# Fitting a nanobody to an electron transfer flavoprotein surface

This site poses a problem of mixed chemistry. Acidic side chains on a helix and its neighboring loops lie beside an exposed strand with aromatic and aliphatic groups, so a binder has to cover nonpolar surface without stranding the charges around it. The target is an electron transfer flavoprotein alpha/beta-subunit N-terminal domain-containing protein from Pseudomonadota, possibly just one domain of it. Nothing here is measured: all structures and effects come from computational prediction.

Target sequence: MKKQILVIAKCNKVEALRVGVGLTLLNDAVQIDVLGGIEDSPEIREQLEVVDFAEIPYALLDESASAYSRLAADVLRADVVYVI

Starting nanobody: QVQLVESGGGLVQAGGSLRLSCAASGRTSGILLMGWFRQAQGKEREFVATIKLNLDKTYYTNSVKGRFTISRDDATNTVYLQMNSLKPEDTAIYYCAAAEIVNLSAISRTSLYDYWGQGTQVTVSS

Predicted structure:
């Protein structure tokens, strides 16, 4: 049975996106939640295109109550959580 | 907390065109997908098209490819569906939908979308 992996992108968002993609190579289901916004940079855009190609689900979560509720639900569904 | 309002529906002859609009208001900063579903009388709501707002990438159900175009206005949180070469089988209530998560394997599923409009009727006469 596949593990459900949540990658929380907090501090190093480029690396979090890379890790998320790499984790799918191990046949596990990955979701990425990006906290606190994301810079519109060529490097971030490139990584999001790789995430799209890999068909990894993701959300860009602001600091609202509803975004935190989504994060909490995602954590409860996950078998493994990485915070990067 | 997000409200979606559709407009632009109506009656049109086969072969004609309509443009639907969907304006999003409220707390929209987390919305990553906006798109359209439709529901014909007696049928389930089906995927039509969606646009991924962060990369401007578009996705269509096969029956509308080449005839319908989804687009957006960056300044106004408004998404459009240009419907050309309309056929009687396009008759349906068209619903705007929006999602806070991108999941491309589920892009055609109603369960992916968090917010829905009230619908606008499109009727194509022969």
């Amino acid at each position: 049975m596949k593990k459900q992996i949540l990658v929380i992108a907090k501090c190093n968002k480029v690396e979090a996106l890379r890790v998320g993609v790499g984790l799918t190579l191990l046949n596990d289901a990955v979701q990425i939640d990006v906290l606190g916004g994301i810079e519109d940079s060529p490097e971030i855009r490139e990584q999001l295109e790789v995430v799209d190609f890999a068909e990894i689900p993701y959300a860009l979560l602001d600091e609202s109550a509803s975004a935190y509720s989504r994060l909490a639900a995602d954590v409860l569904r996950a078998d493994v959580v990485y915070v990067i | 907390q997000v409200q979606l309002v559709e407009s632009g529906g109506g009656l049109v002859q086969a072969g004609g065109s309509l443009r639907l609009s969907c304006a999003a208001s409220g707390r929209t900063s987390g919305i990553l997908l906006m798109g359209w579903f439709r529901q014909a009388q007696g049928k389930e709501r089906e995927f039509v098209a969606t646009i991924k707002l962060n990369l401007d990438k578009t996705y269509y159900t096969n029956s509308v490819k080449g005839r319908f175009t989804i687009s957006r206005d960056d300044a106004t949180n408004t998404v459009y569906l240009q419907m050309n070469s309309l056929k009687p089988e396009d008759t349906a209530i068209y619903y705007c939908a929006a999602a806070e998560i991108v999941n491309l394997s589920a892009i055609s599923r109603t369960s992916l979308y968090d917010y829905w409009g009230q619908g606008t009727q499109v009727t194509v006469s022969s």

Numbering is sequential along each chain and follows no antibody scheme. Every mutation is in the binder, and each variant is built on and compared with the best design so far, called the current lead.

## 1. N54T

Asn54, in the binder's CDR2, hydrogen-bonds to target Tyr58. In the prediction, N54T appears to boost binding, and the variant becomes the current lead.

Thr54 keeps that bond. Nearby, binder Leu55 gains contact with target Glu49, and binder Lys57 forms salt bridges with target Glu49 and Asp52, while binder Ile101 loses target Gln31. The β-branched threonine may settle CDR2 against the acidic helix.

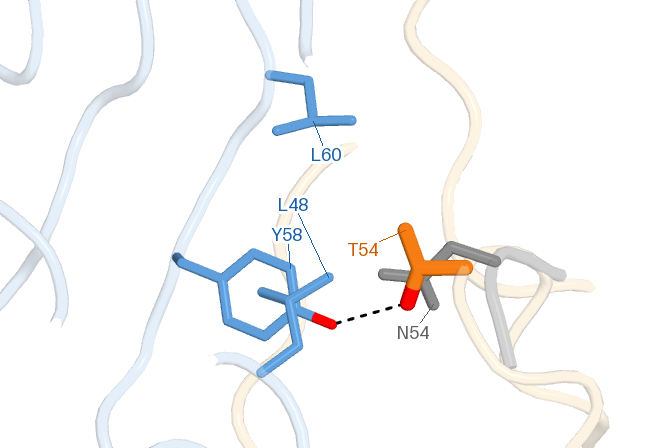
N54T near target Leu48, Tyr58 and Leu60, with the old side chain gray, the new one orange and target residues blue. Here and below, any dashes link polar atoms that lie close in one sampled model; a bond that most other predictions lack is treated as absent in the text.

## 2. I101L

Binder Ile101 in CDR3 rests against target Pro57. After I101L, the binder is predicted to bind more tightly, and the mutation is carried forward.

Leu101 touches both Pro57 and Tyr58 of the target. Moving the branch one carbon outward probably lets the same nonpolar volume fit better at the start of the strand.

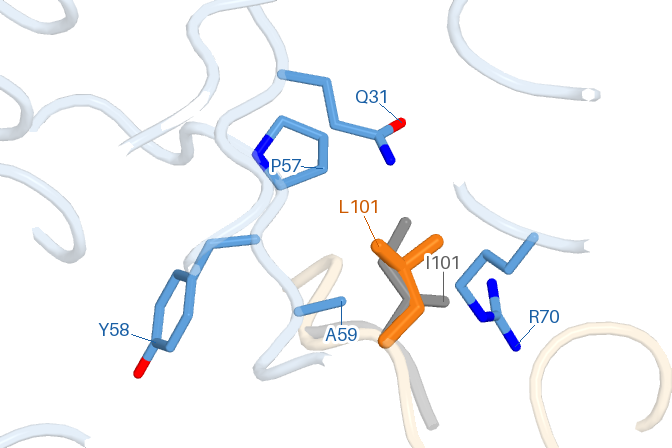
I101L with target Gln31, Pro57, Tyr58, Ala59 and Arg70.

## 3. K52R

Binder Lys52 in CDR2 lies against target Asp52 and forms a salt bridge with it. Our model estimates that K52R greatly diminishes binding, so lysine stays.

Arg52 keeps the bridge, but its neighbors suffer. Binder Thr54 trades its bond to target Tyr58 for a backbone hydrogen bond with target Arg45, and binder Lys57 loses both salt bridges. The broad guanidinium group may displace the loop even though its charge is unchanged.

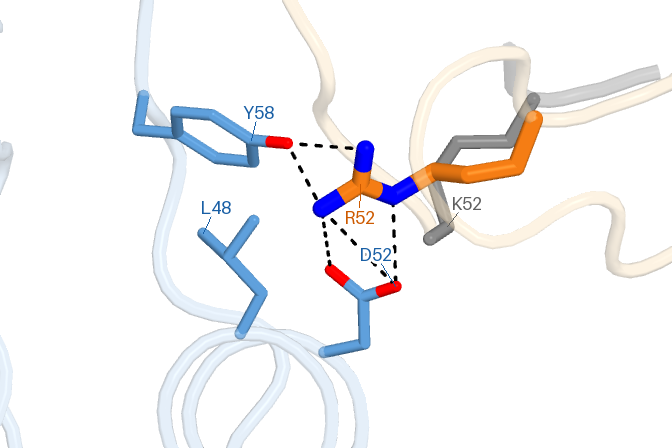
K52R with target Leu48, Asp52 and Tyr58.

## 4. V102W

Binder Val102 in CDR3 sits against target Tyr58, and their backbones share a hydrogen bond. In the V102W variant, predicted recognition of the target is far poorer than in the current lead, and the mutation is dropped.

Trp102 retains both interactions and also touches and hydrogen-bonds to target Asp52, while binder Lys52 gains contact with target Tyr58. However, binder Leu101 loses target Pro57, and binder Leu104 moves from target Asp52 to Glu55. The indole seems to make its contacts by pushing its neighbors aside.

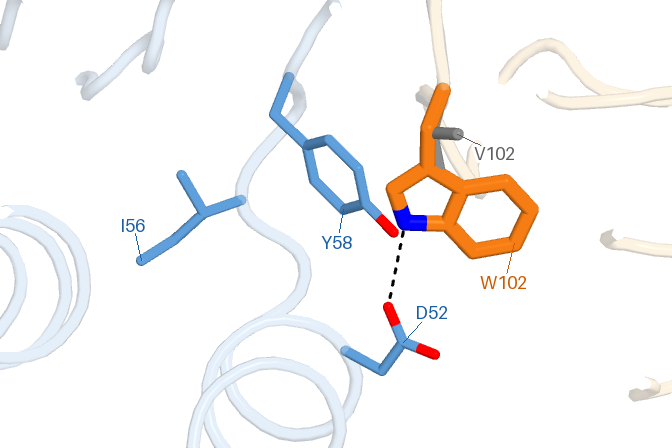
V102W with target Asp52, Ile56 and Tyr58.

## 5. K57L

Binder Lys57 in CDR2 forms salt bridges with target Glu49 and Asp52. With K57L, the design is expected to be a much poorer binder than the current lead, which stands.

Leu57 only grazes target Asp52. A hydrocarbon side chain cannot pair with either carboxylate, which probably explains the loss.

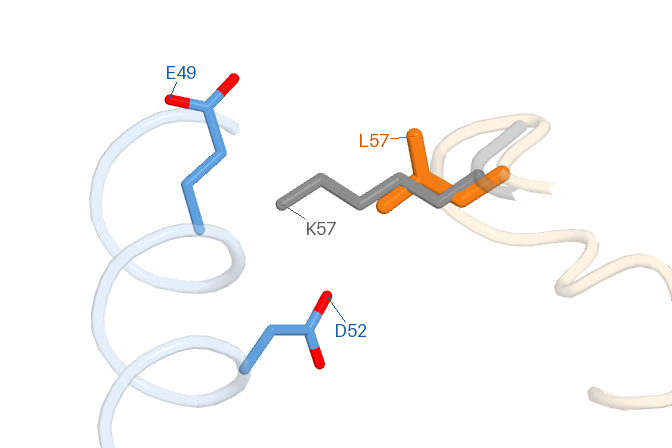
K57L with target Glu49 and Asp52.

## 6. R27S and L55V

Binder Arg27 in CDR1 forms a salt bridge with target Asp62 and touches and hydrogen-bonds to Ser64. Binder Leu55 in CDR2 covers target Leu48 and Glu49. As modelled, R27S with L55V appears to compromise binding severely, and neither is kept.

Neither new residue holds a lasting target contact, and binder Lys57 loses both salt bridges. Valine may be too short to reach the helix, but this variant cannot separate that from the loss of the arginine.

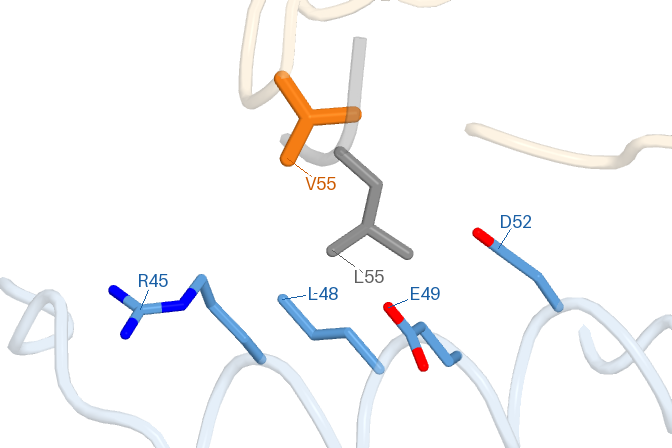
L55V with target Arg45, Leu48, Glu49 and Asp52.

## 7. K57R and S105R

Binder Lys57 pairs with target Glu49 and Asp52, while binder Ser105 in CDR3 only brushes target Glu55. After K57R and S105R, the binder is predicted to bind more tightly, and both mutations enter the current lead.

Arg57 bridges to target Glu49 alone. Arg105 lies along target Glu55 and forms a salt bridge with it, and binder Thr54 gains contact with target Leu48. Reaching another carboxylate is a plausible source of the gain, though neither mutation is tested alone.

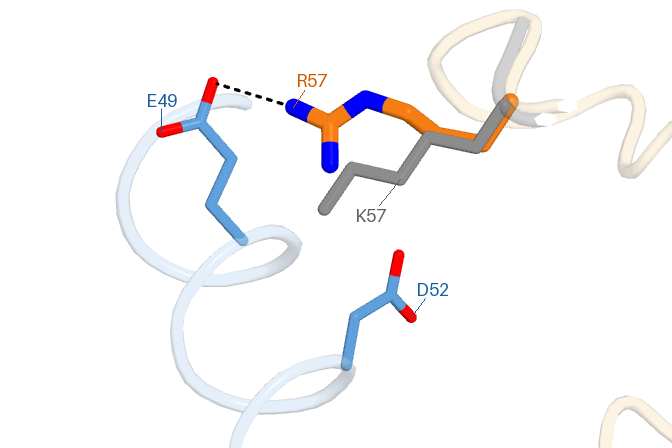
K57R with target Glu49 and Asp52.

## 8. R105W

Binder Arg105 offers target Glu55 both surface contact and an opposite charge. Our model estimates that R105W sharply diminishes binding, so arginine is retained.

Trp105 still touches target Glu55, but the salt bridge is gone, as is the contact of binder Thr54 with target Leu48. Bulk seems a poor substitute for charge beside this acidic loop residue.

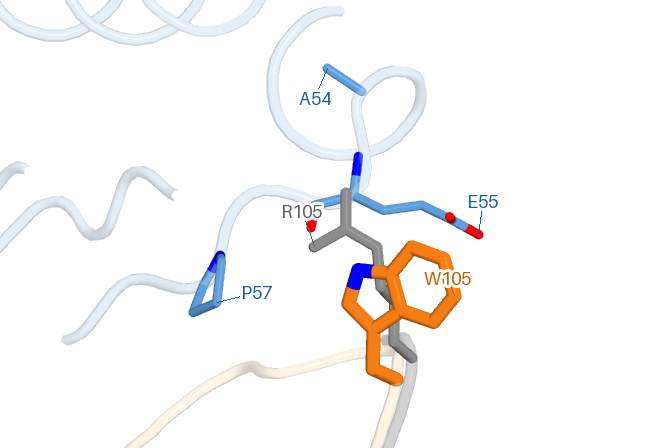
R105W with target Ala54, Glu55 and Pro57.

## 9. L55E and L104K

Binder Leu55 now spans target Arg45, Leu48 and Glu49, and binder Leu104 in CDR3 rests on target Asp52. In the L55E/L104K variant, computed recognition is far poorer than in the current lead, and the pair is discarded.

The model cannot place this binder reliably, so no new contacts can be described. Glu55 in the binder might be repelled by target Glu49, but two nonpolar residues become charged at once, and either could be responsible.

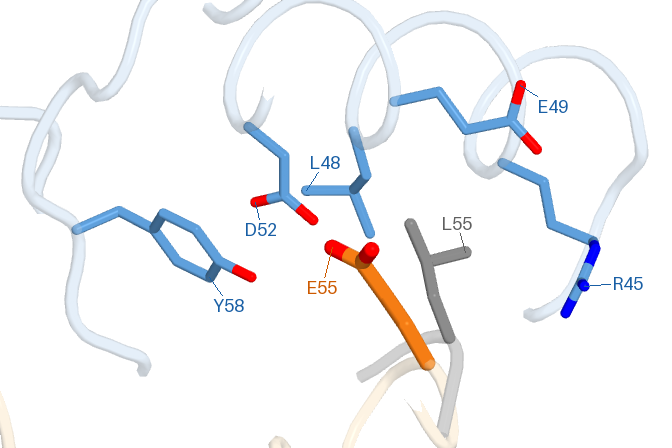
L55E, with the variant overlaid on the earlier design's pose, beside target Arg45, Leu48, Glu49, Asp52 and Tyr58.

## 10. I31T

Binder Ile31 in CDR1 has no persistent contact with the target. With I31T, the design is expected to be on par with the current lead, which is left unchanged.

Thr31 also stays clear of the target. Binder Thr54 loses target Leu48 at no evident cost, suggesting that this contact alone does not explain the larger changes in other variants.

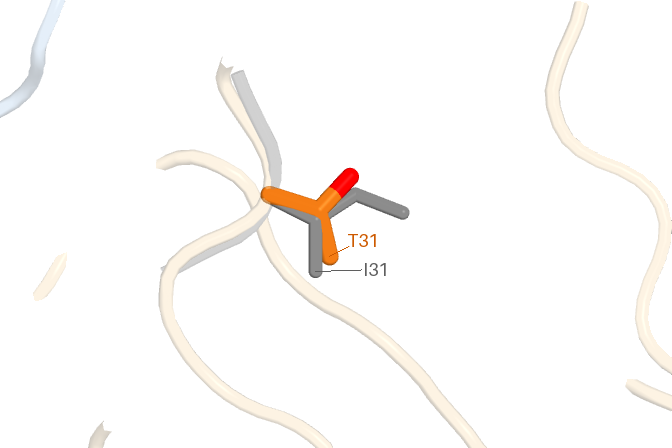
I31T, with no target residue near enough to be drawn.

## 11. S108I

Binder Ser108 in CDR3 makes no stable target contact. In the prediction, S108I appears to be neutral, and it is not adopted.

Ile108 finds no partner either. Added hydrophobic surface presumably offers little when there is nothing to bury it against.

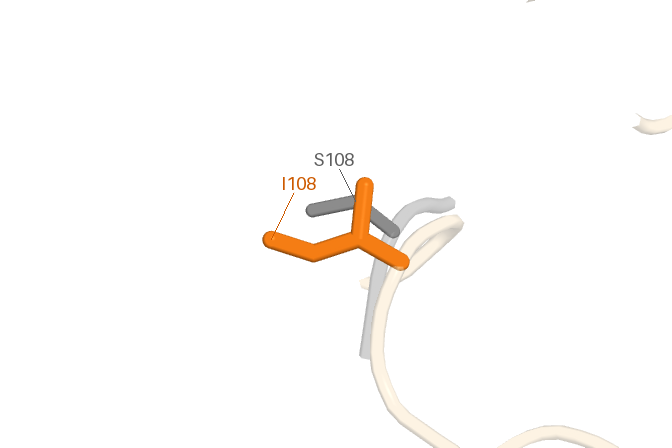
S108I, with no target residue within drawing range.

## 12. V102L and L104K

Binder Val102 holds target Tyr58 through packing and a backbone hydrogen bond, and binder Leu104 touches target Asp52. After V102L and L104K, the binder is predicted to bind much more loosely, so both are set aside.

Leu102 preserves the Tyr58 interactions. Lys104 touches target Asp52 and Glu55, adding a salt bridge to Asp52 and a hydrogen bond to its backbone. Yet the whole binder shifts, with its Thr54 leaving target Leu48 and its Leu55 leaving target Arg45. The new bonds may come at the expense of overall fit, although the cost cannot be assigned to either mutation.

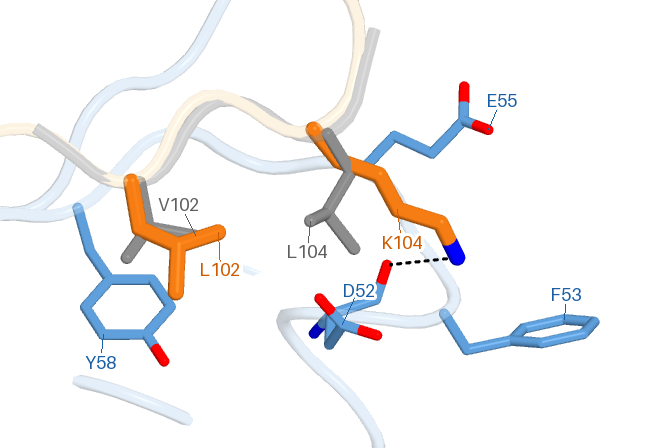
V102L and L104K with target Asp52, Phe53, Glu55 and Tyr58.

## 13. L55R

Binder Leu55 lies across Arg45, Leu48 and Glu49 of the target helix. Our model estimates that L55R greatly diminishes binding, and leucine stays.

Arg55 touches only target Glu49, forming a salt bridge with it while binder Arg57 loses its own. Binder Thr54 leaves target Leu48, and binder Leu101 picks up target Gln31. The new arginine seems to take over a partner that was already paired, while giving up leucine's cover of the helix.

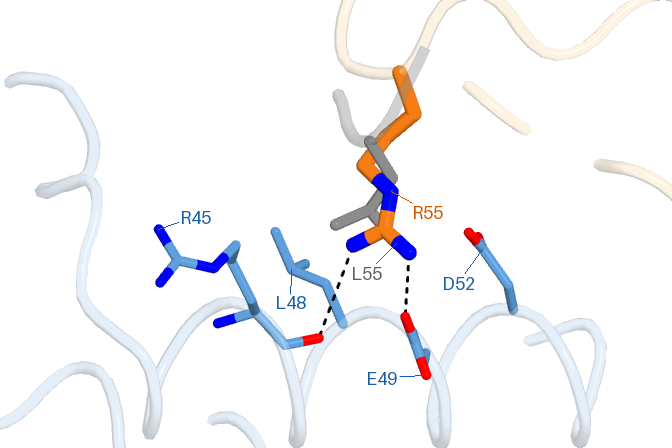
L55R with target Arg45, Leu48, Glu49 and Asp52.

## 14. S29V

Binder Ser29 in CDR1 hydrogen-bonds to target Asp62. In the S29V variant, predicted recognition about equals that of the current lead, which keeps its serine.

Valine cannot form the side-chain bond but still rests against Asp62. The bond may be worth little because water can substitute for it, or the new packing may offset its loss.

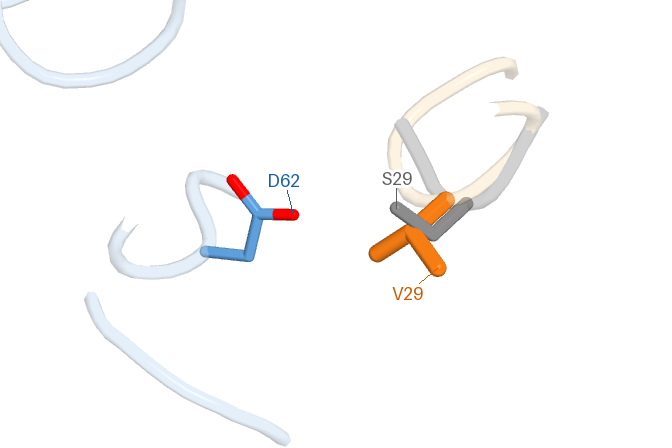
S29V with target Asp62.

## 15. K52F

Binder Lys52 forms a salt bridge with target Asp52. With K52F, the design is expected to be a far poorer binder than the current lead, and the mutation is not kept.

Phe52 meets the carboxylate without balancing its charge. Binder Thr54 and Leu55 lose target Leu48 and Arg45, respectively, while binder Leu101 gains target Gln31. Together with K52R, this suggests that the position needs both the charge and the slim shape of lysine.

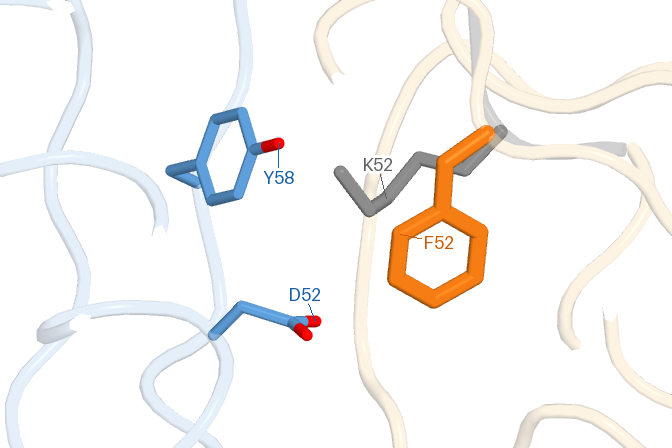
K52F with target Asp52 and Tyr58.

## 16. R27G

In the current lead, binder Arg27 makes only glancing contact with target Ser64. As modelled, R27G appears to be neutral, and the lead is unchanged.

Gly27 has no regular target contact, so the side chain seems dispensable here. This points toward L55V as the costly part of variant 6, but only tentatively, since Arg27 is better engaged in that earlier lead.

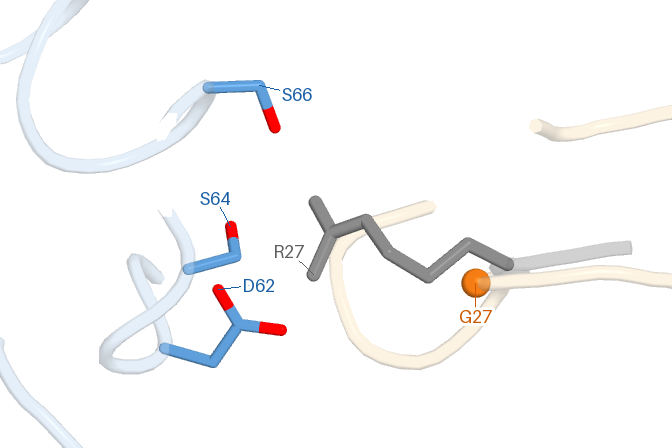
R27G with target Asp62, Ser64 and Ser66.

## 17. N103I

Binder Asn103 in CDR3 lies against target Pro57. After N103I, the binder is predicted to bind far more loosely, so asparagine remains.

Ile103 still touches the proline, but binder Leu101 no longer does. A β-branched residue may distort this stretch of CDR3, though the contacts only partly explain so large an effect.

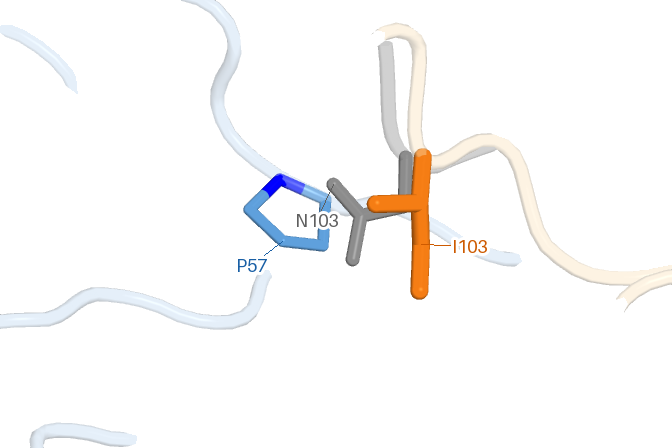
N103I with target Pro57.

## 18. L32K and L55F

Binder Leu32 in CDR1 covers Tyr58, Ala59 and Leu60 of the target strand, and binder Leu55 covers target Arg45, Leu48 and Glu49. Our model estimates that L32K with L55F strongly diminishes binding, and neither is carried forward.

Lys32 retains only target Leu60, and Phe55 keeps target Arg45 and Leu48 but loses Glu49. Binder Thr54 loses both target Leu48 and its bond to Tyr58, while binder Leu101 gains target Gln31. A charge on the nonpolar strand and a rigid ring on the helix could each spoil the fit, and their effects are not separated.

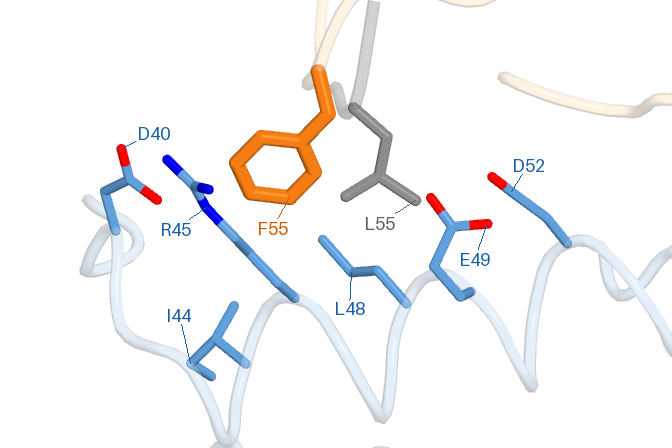
L55F with target Ile44, Arg45, Leu48, Glu49 and Asp52.

## 19. R57K and L101E

Binder Arg57 pairs with target Glu49, and binder Leu101 rests on target Pro57 and Tyr58. In the R57K/L101E variant, predicted recognition is poorer than in the current lead, which stands.

Lys57 bridges to both target Glu49 and Asp52. Glu101 keeps target Pro57 and gains a salt bridge with Arg70, but loses Tyr58, and binder Thr54 leaves target Leu48. The extra ion pairs may not repay the lost nonpolar packing, although neither mutation is isolated.

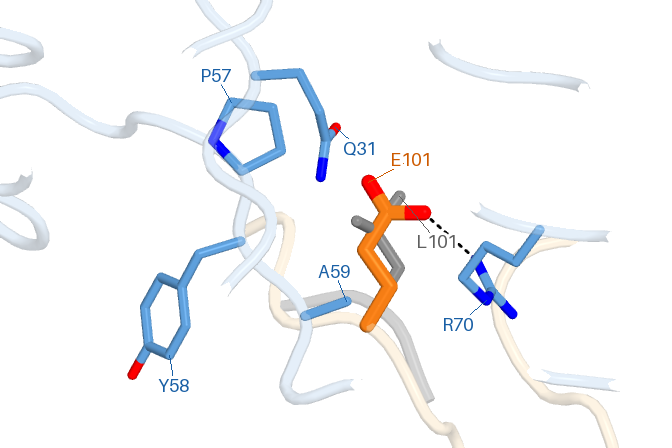
L101E with target Gln31, Pro57, Tyr58, Ala59 and Arg70.

## What this target wants from a binder

The best design overall is variant 7, which carries N54T, K57R, I101L and S105R. It is predicted to bind far better than the starting nanobody, and its interface is modelled with confidence.

Final sequence: QVQLVESGGGLVQAGGSLRLSCAASGRTSGILLMGWFRQAQGKEREFVATIKLTLDRTYYTNSVKGRFTISRDDATNTVYLQMNSLKPEDTAIYYCAAAELVNLRAISRTSLYDYWGQGTQVTVSS

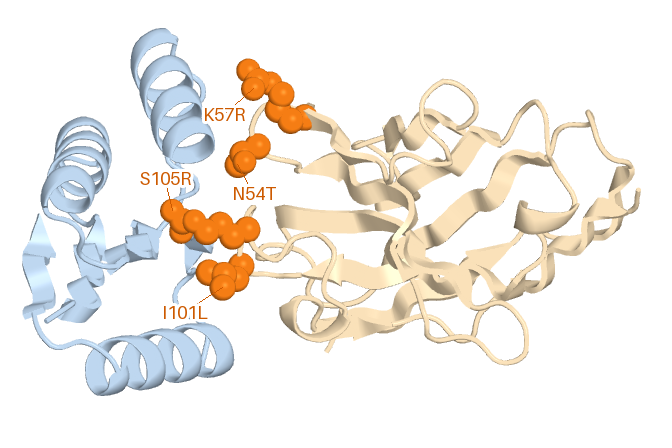
The final complex, with the target pale blue, the binder pale orange and side chains that differ from the start as orange spheres.

Along the target's Pro57 to Leu60 stretch, the predictions favor closely fitted, uncharged side chains. Binder Leu32 and Leu101 supply nonpolar cover, compact Val102 lies against the strand and bonds to its backbone, and Asn103 rests on the proline. Binder Thr54 hydrogen-bonds to target Tyr58. On the helix, binder Leu55 and Leu104 provide the packing, though position 104 is only ever changed alongside another.

At the acidic residues, the predictions favor positive charges in particular places: binder Lys52 for target Asp52, binder Arg57 for target Glu49 (lysine also makes this bridge), and binder Arg105 for target Glu55. Binder Glu100 and Asp114 pair with target Arg70, but their importance is untested. Binder positions 27, 29, 31 and 108 tolerate the single mutations tried.

The predictions argue against hydrophobic replacements for those three positive charges, arginine at binder positions 52 or 55, tryptophan at 102 and isoleucine at 103. On this surface, a new salt bridge or a larger side chain tends not to help when it dislodges the contacts beside it.